Researcher: The target is a blue copper protein-like sequence from Solanales, possibly a single domain.

Target: MASSSTTKFLCLFLILGLASPSLATEHVVGDLLGWNLLVDFNAWASARVFKVGDTLRFNYLPLVHNVVRLPNEASLLNCITDTKLFIDGSGSTSFALNQIGDFYFCSSLFTDCLLNLKMKVSVVA

Starting nanobody binder: QVQLVESGGGLVQAGGSLRLSCVVSGSVLIVIDMGWYRQAPGKQRELVAAIAFDGRTYYVDSVKGRFTISKDNAKKTVYLQMNSLKPEDTADYFCNLRYFNGLFFNVWGQGTQVTVSS

Structure prediction before any mutation:
Amino acid sequence: MASSSTTKFLCLFLILGLASPSLATEHVVGDLLGWNLLVDFNAWASARVFKVGDTLRFNYLPLVHNVVRLPNEASLLNCITDTKLFIDGSGSTSFALNQIGDFYFCSSLFTDCLLNLKMKVSVVA
Amino acid sequence: QVQLVESGGGLVQAGGSLRLSCVVSGSVLIVIDMGWYRQAPGKQRELVAAIAFDGRTYYVDSVKGRFTISKDNAKKTVYLQMNSLKPEDTADYFCNLRYFNGLFFNVWGQGTQVTVSS
């Protein structure tokens, strides 16, 4: 009987503990530096795990940069921005990572994309 | 105090060529890119061509193969060679510079008119 009561408390404690860690993460793109030409976004993204339910937060100056979502890697590599799926220039952009797979982002202003203001995000379960 | 001065615009017949120049004056610590924009009457200003600090170039589809952007760092000048000009290329052409001097700056020239007659 003691092991049954101890097991029940331990299981309840573990269940409560396990239930808490599944919260979604907001990733601030580029951390304190934000979305700009100063950050290596390949390095930034590869240091992280992106899960379904997470969000990306892009912080930048309006009219200096923007956020464009592109449909595929070829568009990102070649900076083909007229096929964009999403655009926001507000200065603070939130994007929900709602599915497993790859997401492609760049700034389409001036030569930003050519200067590697671009990022690939791979999302897992 | 950075300034841009464009030159080389004018009247040209369709099929002709013009070379625009943009001279940068003032002290620039780090150039990010320079570009040529154009604005036709009643239209918004649009990017035509740009050149990044490392020499990579961008062109809008309507000018690819006809226009060439280049720079001469010693002369602090960017050029737009415009060949096979069409009446739809008629516009005011503006030089743009993005640069860093402790902060990021975006500066425009006064513009130079290009008129292409048919």
């Amino acid at each position: 009987m003691a092991s049954s009561s101890t097991t029940k408390f331990l299981c309840l404690f573990l269940i409560l503990g396990l239930a808490s860690p599944s919260l979604a993460t907001e990733h601030v793109v580029g951390d304190l530096l934000g979305w700009n030409l100063l950050v290596d976004f390949n390095a930034w993204a590869s240091a992280r795990v992106f899960k379904v339910g997470d969000t990306l937060r892009f912080n930048y100056l309006p009219l200096v940069h923007n956020v464009v979502r592109l449909p595929n890697e070829a568009s990102l590599l070649n900076c083909i921005t007229d096929t964009k799926l999403f655009i926001d220039g507000s200065g603070s952009t939130s994007f929900a990572l709602n599915q497993i797979g790859d997401f492609y982002f760049c700034s389409s202003l001036f030569t930003d994309c050519l200067l590697n203001l671009k990022m690939k995000v791979s999302v897992v379960a | 105090q950075v300034q841009l001065v464009e030159s080389g615009g004018g009247l040209v017949q369709a099929g002709g060529s013009l070379r625009l120049s943009c001279v940068v004056s003032g002290s620039v610590l780090i150039v990010i890119d320079m570009g040529w924009y154009r604005q036709a009457p009643g239209k918004q200003r649009e990017l035509v061509a740009a050149i990044a600090f490392d020499g990579r170039t961008y062109y809008v589809d309507s000018v690819k193969g006809r226009f060439t952007i280049s720079k001469d760092n010693a002369k602090k000048t960017v050029y737009l060679q415009m060949n096979s000009l069409k009446p739809e290329d008629t516009a005011d052409y503006f030089c743009n510079l993005r640069y860093f001097n402790g902060l990021f700056f975006n500066v425009w020239g006064q513009g130079t008119q290009v008129t292409v007659s048919s």

Modeller: All structures and binding changes here are computational predictions, unconfirmed by measurement.

Researcher: Numbering each chain sequentially, take Asp33Glu in the binder's CDR1. Is this mutant predicted to bind more strongly than the start, or more weakly?

Modeller: More weakly. The acidic side chain gains a carbon, but neither design has a reliable pose, so contacts can't explain the loss.

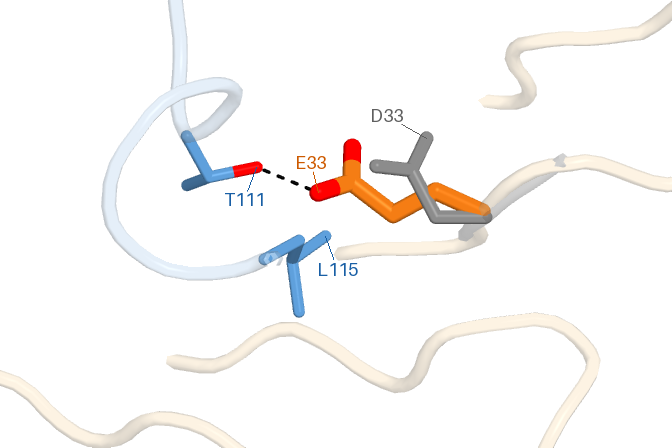
Asp33Glu overlaid in the mutant's pose, with the old side chain gray, the new orange, and target Thr111 and Leu115 blue. In every panel, a dashed line is a polar contact in that particular model; some don't hold up in repeat predictions, and the text doesn't count them.

Researcher: Tell me whether Arg98Lys, in CDR3, affects binding.

Modeller: It seems to: predicted binding weakens. Lysine keeps the charge, so arginine's reach or hydrogen bonding may matter, though both poses are uncertain.

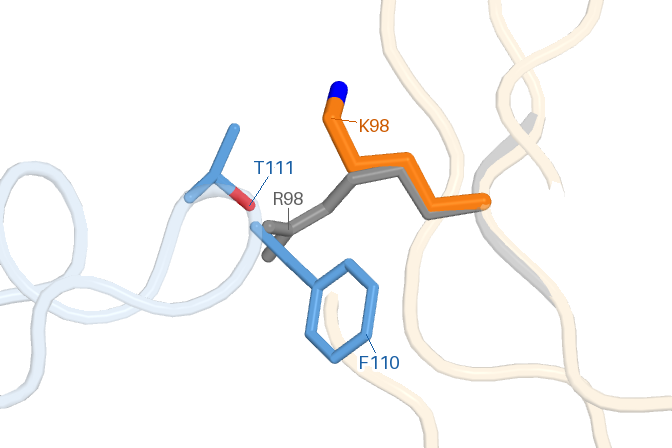
Arg98Lys overlaid in the mutant's pose, with target Phe110 and Thr111.

Researcher: Claim: the CDR2 mutant Ala52Lys and the running best bind about equally. True or false?

Modeller: False; it is predicted to bind worse. A long, charged side chain replaces a methyl group, with no dependable pose to interpret. The start remains the running best.

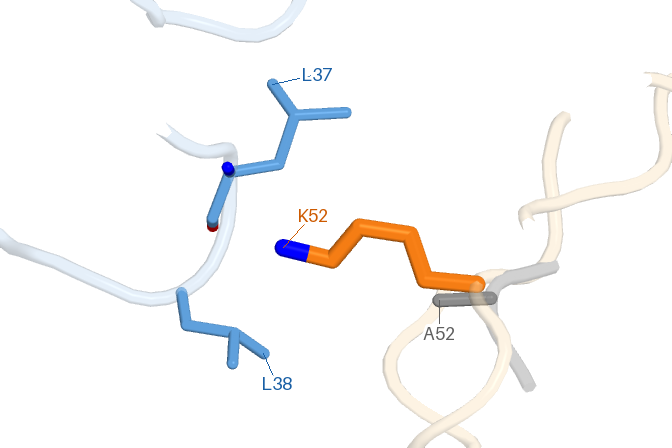
Ala52Lys overlaid in the mutant's pose, with target Leu37 and Leu38.

Researcher: Is Asp54Thr, in CDR2, expected to increase affinity?

Modeller: Yes, an increase is expected. The binder now adopts a credible pose, with its Thr54 against target Leu38. A neutral, methyl-bearing side chain probably suits that greasy loop better than a carboxylate. This mutation carries forward.

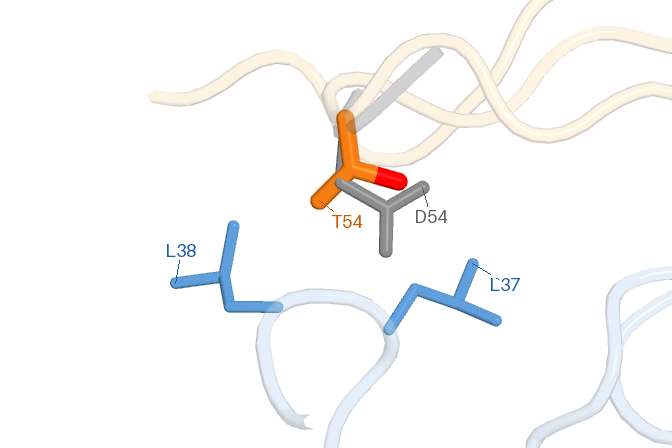
Asp54Thr overlaid in the mutant's pose, with target Leu37 and Leu38.

Researcher: Should I worry about what Thr57Tyr, in CDR2, does to binding?

Modeller: No, predicted binding is about unchanged. Either residue only grazes target Leu115. Binder Arg56 gains a hydrogen bond to the target's Val39 backbone but stops packing against target Asn116, and binder Ala52 loses its packing with target Leu115. These shifts may cancel, and Thr57 stays.

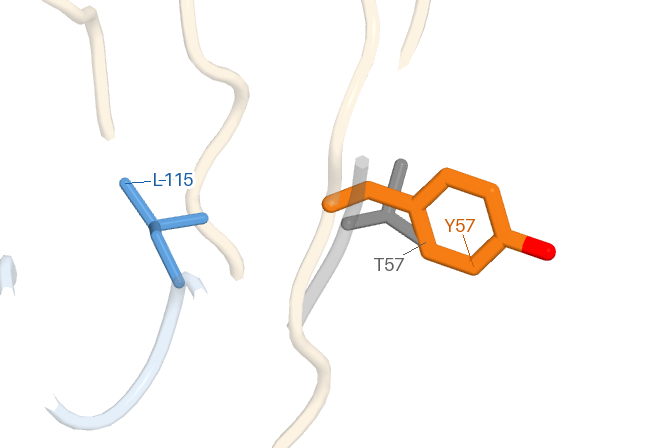
Thr57Tyr, with target Leu115.

Researcher: How would you describe the impact of Phe100Leu, in CDR3?

Modeller: Strongly positive, by prediction. Both side chains rest against target Leu61, so the contacts don't explain so large a gain. The smaller leucine may fit that loop better than a rigid ring. It joins Thr54 in the running best.

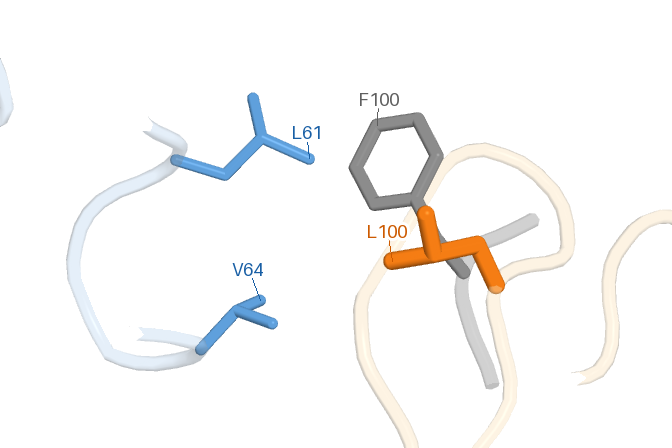
Phe100Leu, with target Leu61 and Val64.

Researcher: Does Thr57Tyr with Arg98Tyr make a stronger binder than the running best, or a weaker one?

Modeller: A weaker one, as modelled. Binder Arg98 forms a salt bridge with target Asp112, hydrogen-bonds to the target's Val64 backbone and lies against its Phe110. In the mutant's altered pose, Tyr98 instead meets target Asn59, Tyr60 and Leu61, while binder Tyr57 has no lasting contact. Thr57Tyr alone is neutral earlier, which points toward Arg98Tyr.

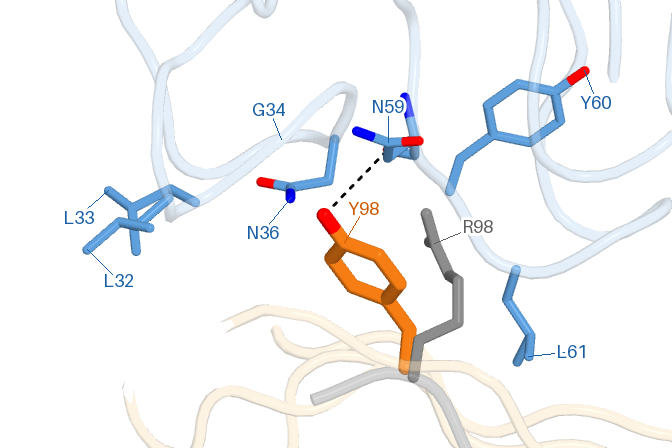
Arg98Tyr overlaid in the mutant's pose, with target Asn59, Tyr60 and Leu61.

Researcher: Tell me whether Ala52Phe together with Asn106Tyr, in CDR3, affects binding.

Modeller: Predicted binding weakens sharply. Binder Ala52 brushes target Leu37 and Leu115, and binder Asn106 brushes target Phe110. With both enlarged, no reliable pose emerges. Crowding is plausible, but this pair can't show which mutation is responsible.

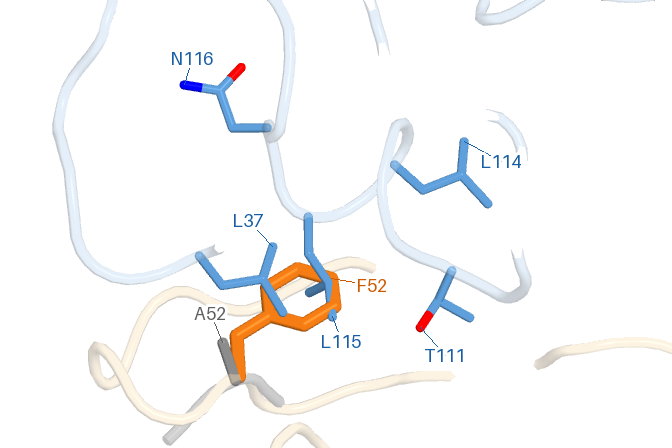
Ala52Phe laid onto the earlier pose, with target Leu37 and Leu115.

Researcher: Claim: Arg98Met leaves binding about equal. True or false?

Modeller: False; computed binding is far worse. The pose changes, and binder Met98 sits against target Asn59, Tyr60 and Leu61. Methionine is long but can't reproduce arginine's salt bridge or hydrogen bond, which probably anchor the binder.

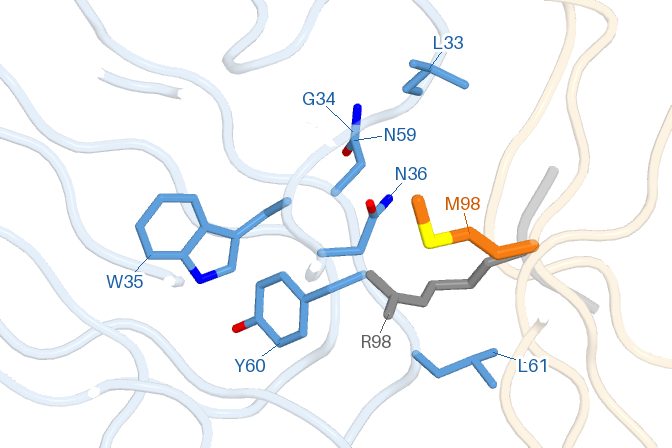
Arg98Met overlaid in the mutant's pose, with target Asn59, Tyr60 and Leu61.

Researcher: Is Tyr58Trp, in CDR2, expected to increase affinity?

Modeller: No; no real change is expected. Either ring leans on Leu114 in a target helix, and the larger one apparently adds nothing. The binder keeps Tyr58.

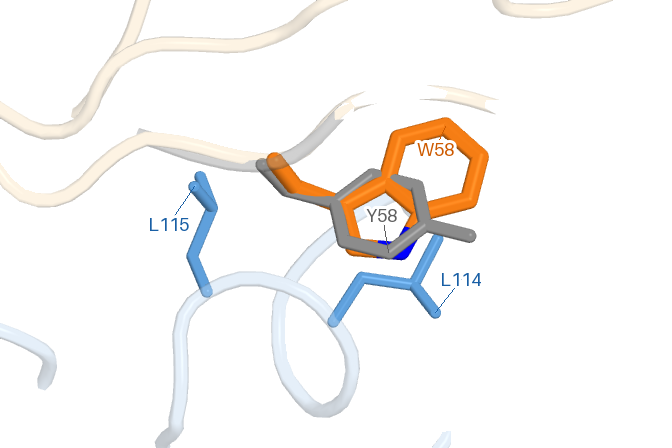
Tyr58Trp, with target Leu114 and Leu115.

Researcher: Should I worry about Arg56Gln, in CDR2?

Modeller: Yes, binding is predicted to worsen greatly. Binder Arg56 lies against target Leu115 and Asn116, whereas glutamine hardly reaches them. Its shorter, polar side chain may offer too little hydrocarbon surface.

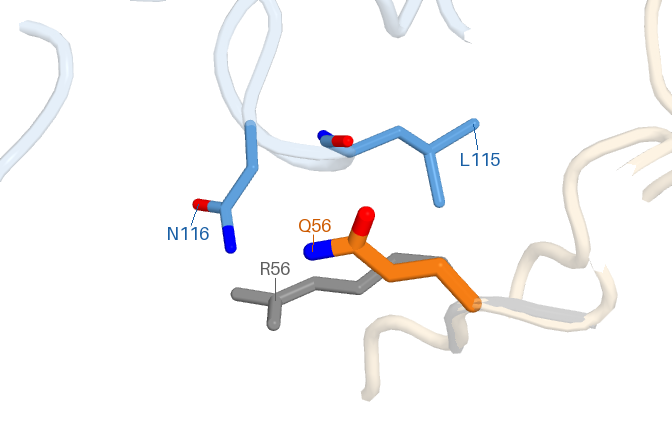
Arg56Gln, with target Leu115 and Asn116.

Researcher: How would you describe the impact of Ile51Asp, in CDR2?

Modeller: Negative, by prediction. Isoleucine's faint contact with target Leu115 disappears, as does packing of binder Phe53 on target Leu38 and binder Arg56 on target Asn116. Binder Thr54 gains a hydrogen bond to the target's Leu37 backbone, binder Asn106 settles onto target Phe110, and binder Asp33 no longer sits near the like-charged target Asp112. Those apparent benefits fall short, perhaps because the new charge unsettles CDR2.

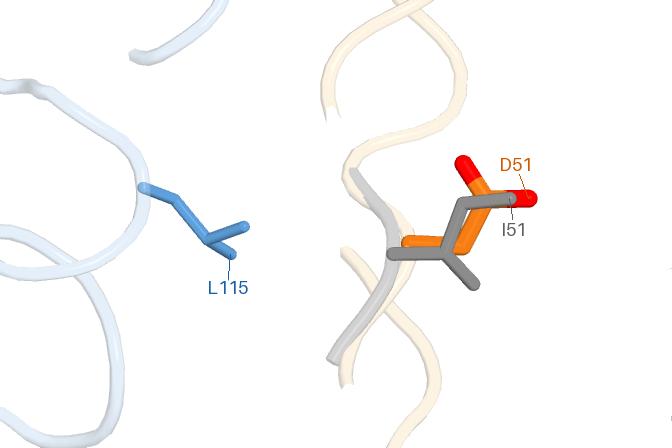
Ile51Asp, with target Leu115.

Researcher: With Phe53Ser in CDR2 and Phe104Tyr in CDR3, is the mutant stronger than the running best, or weaker?

Modeller: Stronger, as predicted here, and both mutations carry forward. Binder Ser53 only skims target Leu38, where phenylalanine packs. Binder Tyr104 keeps the old ring's contact with target Val64 but gives up target Phe110, which binder Tyr37, Asn96 and Asn106 now press against. That repacking may explain the gain, though neither mutation can be credited alone.

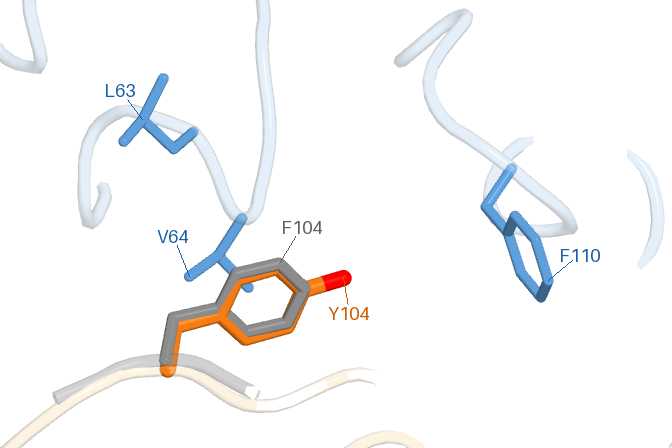
Phe104Tyr, with target Leu63, Val64 and Phe110.

Researcher: Tell me whether Ala52Phe alone affects binding.

Modeller: It seems to: modelled binding falls steeply. Alanine lightly touches target Leu115, while phenylalanine leaves no trustworthy pose. Together with Ala52Lys, this suggests there is room for only a small side chain.

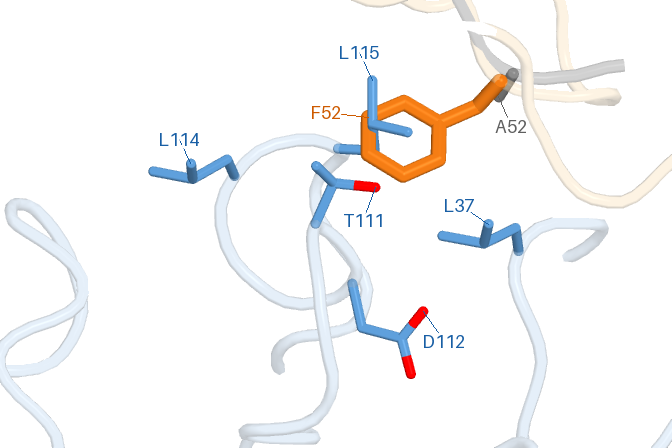
Ala52Phe laid onto the earlier pose, with target Leu37, Leu114 and Leu115.

Researcher: Claim: on the present running best, Arg98Met leaves binding about equal. True or false?

Modeller: False; predicted binding is again far worse. Arginine engages target Val64, Phe110 and Asp112, and with methionine the binder finds no convincing pose. The added packing around target Phe110 apparently can't replace that anchor.

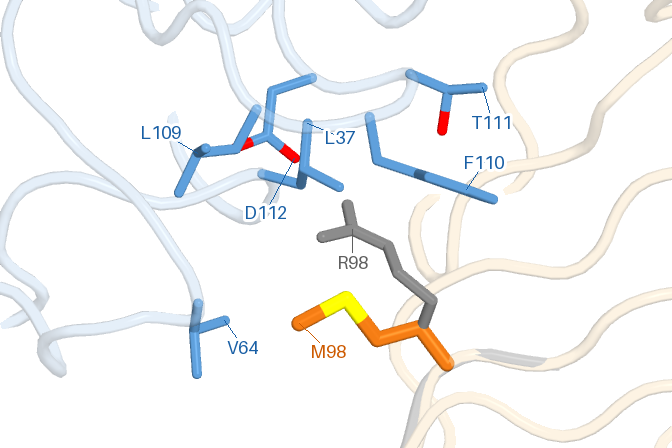
Arg98Met laid onto the earlier pose, with target Val64, Phe110 and Asp112.

Researcher: Is Arg56Leu expected to increase affinity?

Modeller: No; about the same affinity is expected. Leucine preserves the packing against target Leu115 and Asn116, and binder Ala52 nestles against that same Leu115. Hydrocarbon surface therefore seems to matter more here than charge. The running best retains Arg56.

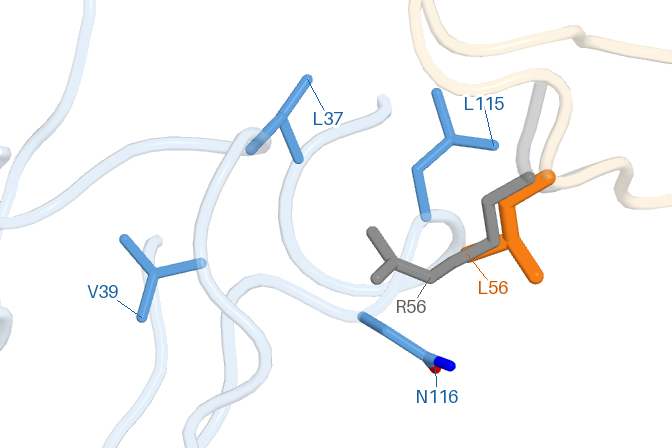
Arg56Leu, with target Leu115 and Asn116.

Researcher: Should I worry about Arg56His?

Modeller: Yes, binding is predicted to be much worse. Histidine makes only glancing contact with target Leu115 and Asn116. Although binder Ala52 gains packing with target Leu115, binder Arg98 loses its hydrogen bond to target Val64, and binder Asn106 and Trp108 stop packing against target Phe110. Like glutamine, this polar ring seems a poor substitute for an aliphatic chain.

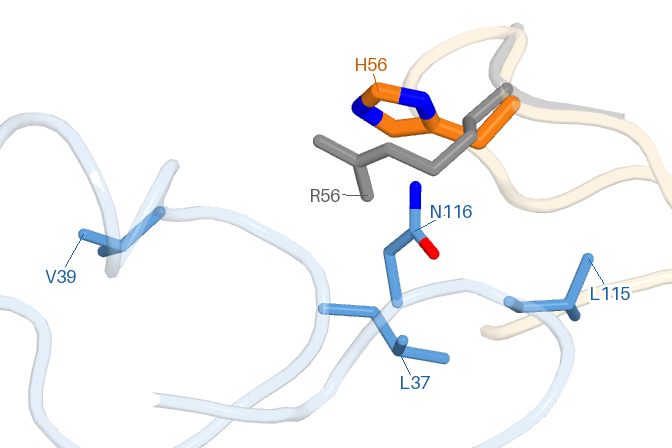
Arg56His, with target Leu115 and Asn116.

Researcher: How would you describe the impact of Ala50Tyr with Tyr58Met, both in CDR2?

Modeller: Strongly negative, by prediction. Binder Ala50 and Tyr58 sit against target Leu115 and Leu114 respectively, and the mutant can't be placed reliably. The new tyrosine may crowd the helix, or the old ring may be missed; the effects aren't separable.

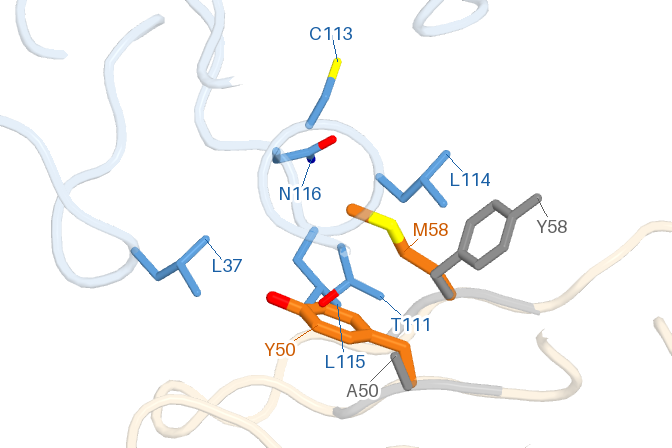
Ala50Tyr and Tyr58Met laid onto the earlier pose, with target Leu114 and Leu115.

Researcher: Which design is best overall?

Modeller: The one carrying Phe53Ser, Asp54Thr, Phe100Leu and Phe104Tyr. It has a confidently modelled interface and is predicted to bind far better than the start.

Final sequence: QVQLVESGGGLVQAGGSLRLSCVVSGSVLIVIDMGWYRQAPGKQRELVAAIASTGRTYYVDSVKGRFTISKDNAKKTVYLQMNSLKPEDTADYFCNLRYLNGLYFNVWGQGTQVTVSS

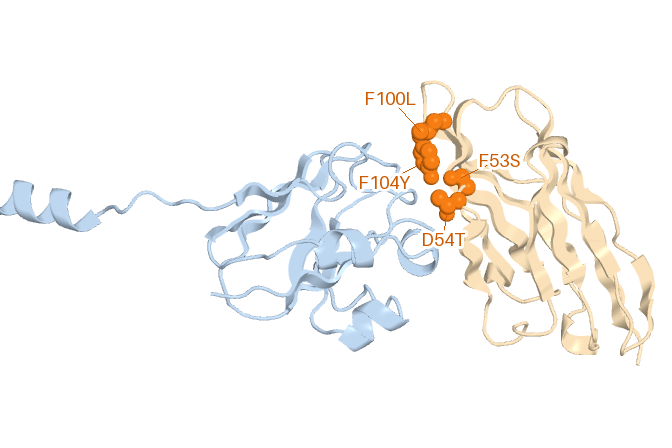
The final complex, target pale blue and binder pale orange, with side chains that differ from the start as orange spheres.

Researcher: What does this target want from a binder?

Modeller: The predictions favor nonpolar packing around a charged anchor, binder Arg98, which engages target Asp112, Val64 and Phe110. Binder Tyr37, Asn96, Asn106 and Trp108 also surround that phenylalanine.

On the target's loops, they favor the binder's neutral Thr54 against Leu38, its aliphatic Leu100 against Leu61 and its aromatic Tyr104, tested only alongside Ser53, against Val64. Around the target's Leu114 and Leu115, they favor alanine at binder positions 50 and 52, arginine or leucine at 56, and an aromatic ring at 58. Binder Asp33 hydrogen-bonds to target Thr111, which binder Leu47 also contacts.

In the binder, they argue against replacing Arg98, lengthening Asp33, enlarging Ala52, placing aspartate at 51 or 54, using glutamine or histidine at 56, and pairing Ala50Tyr with Tyr58Met.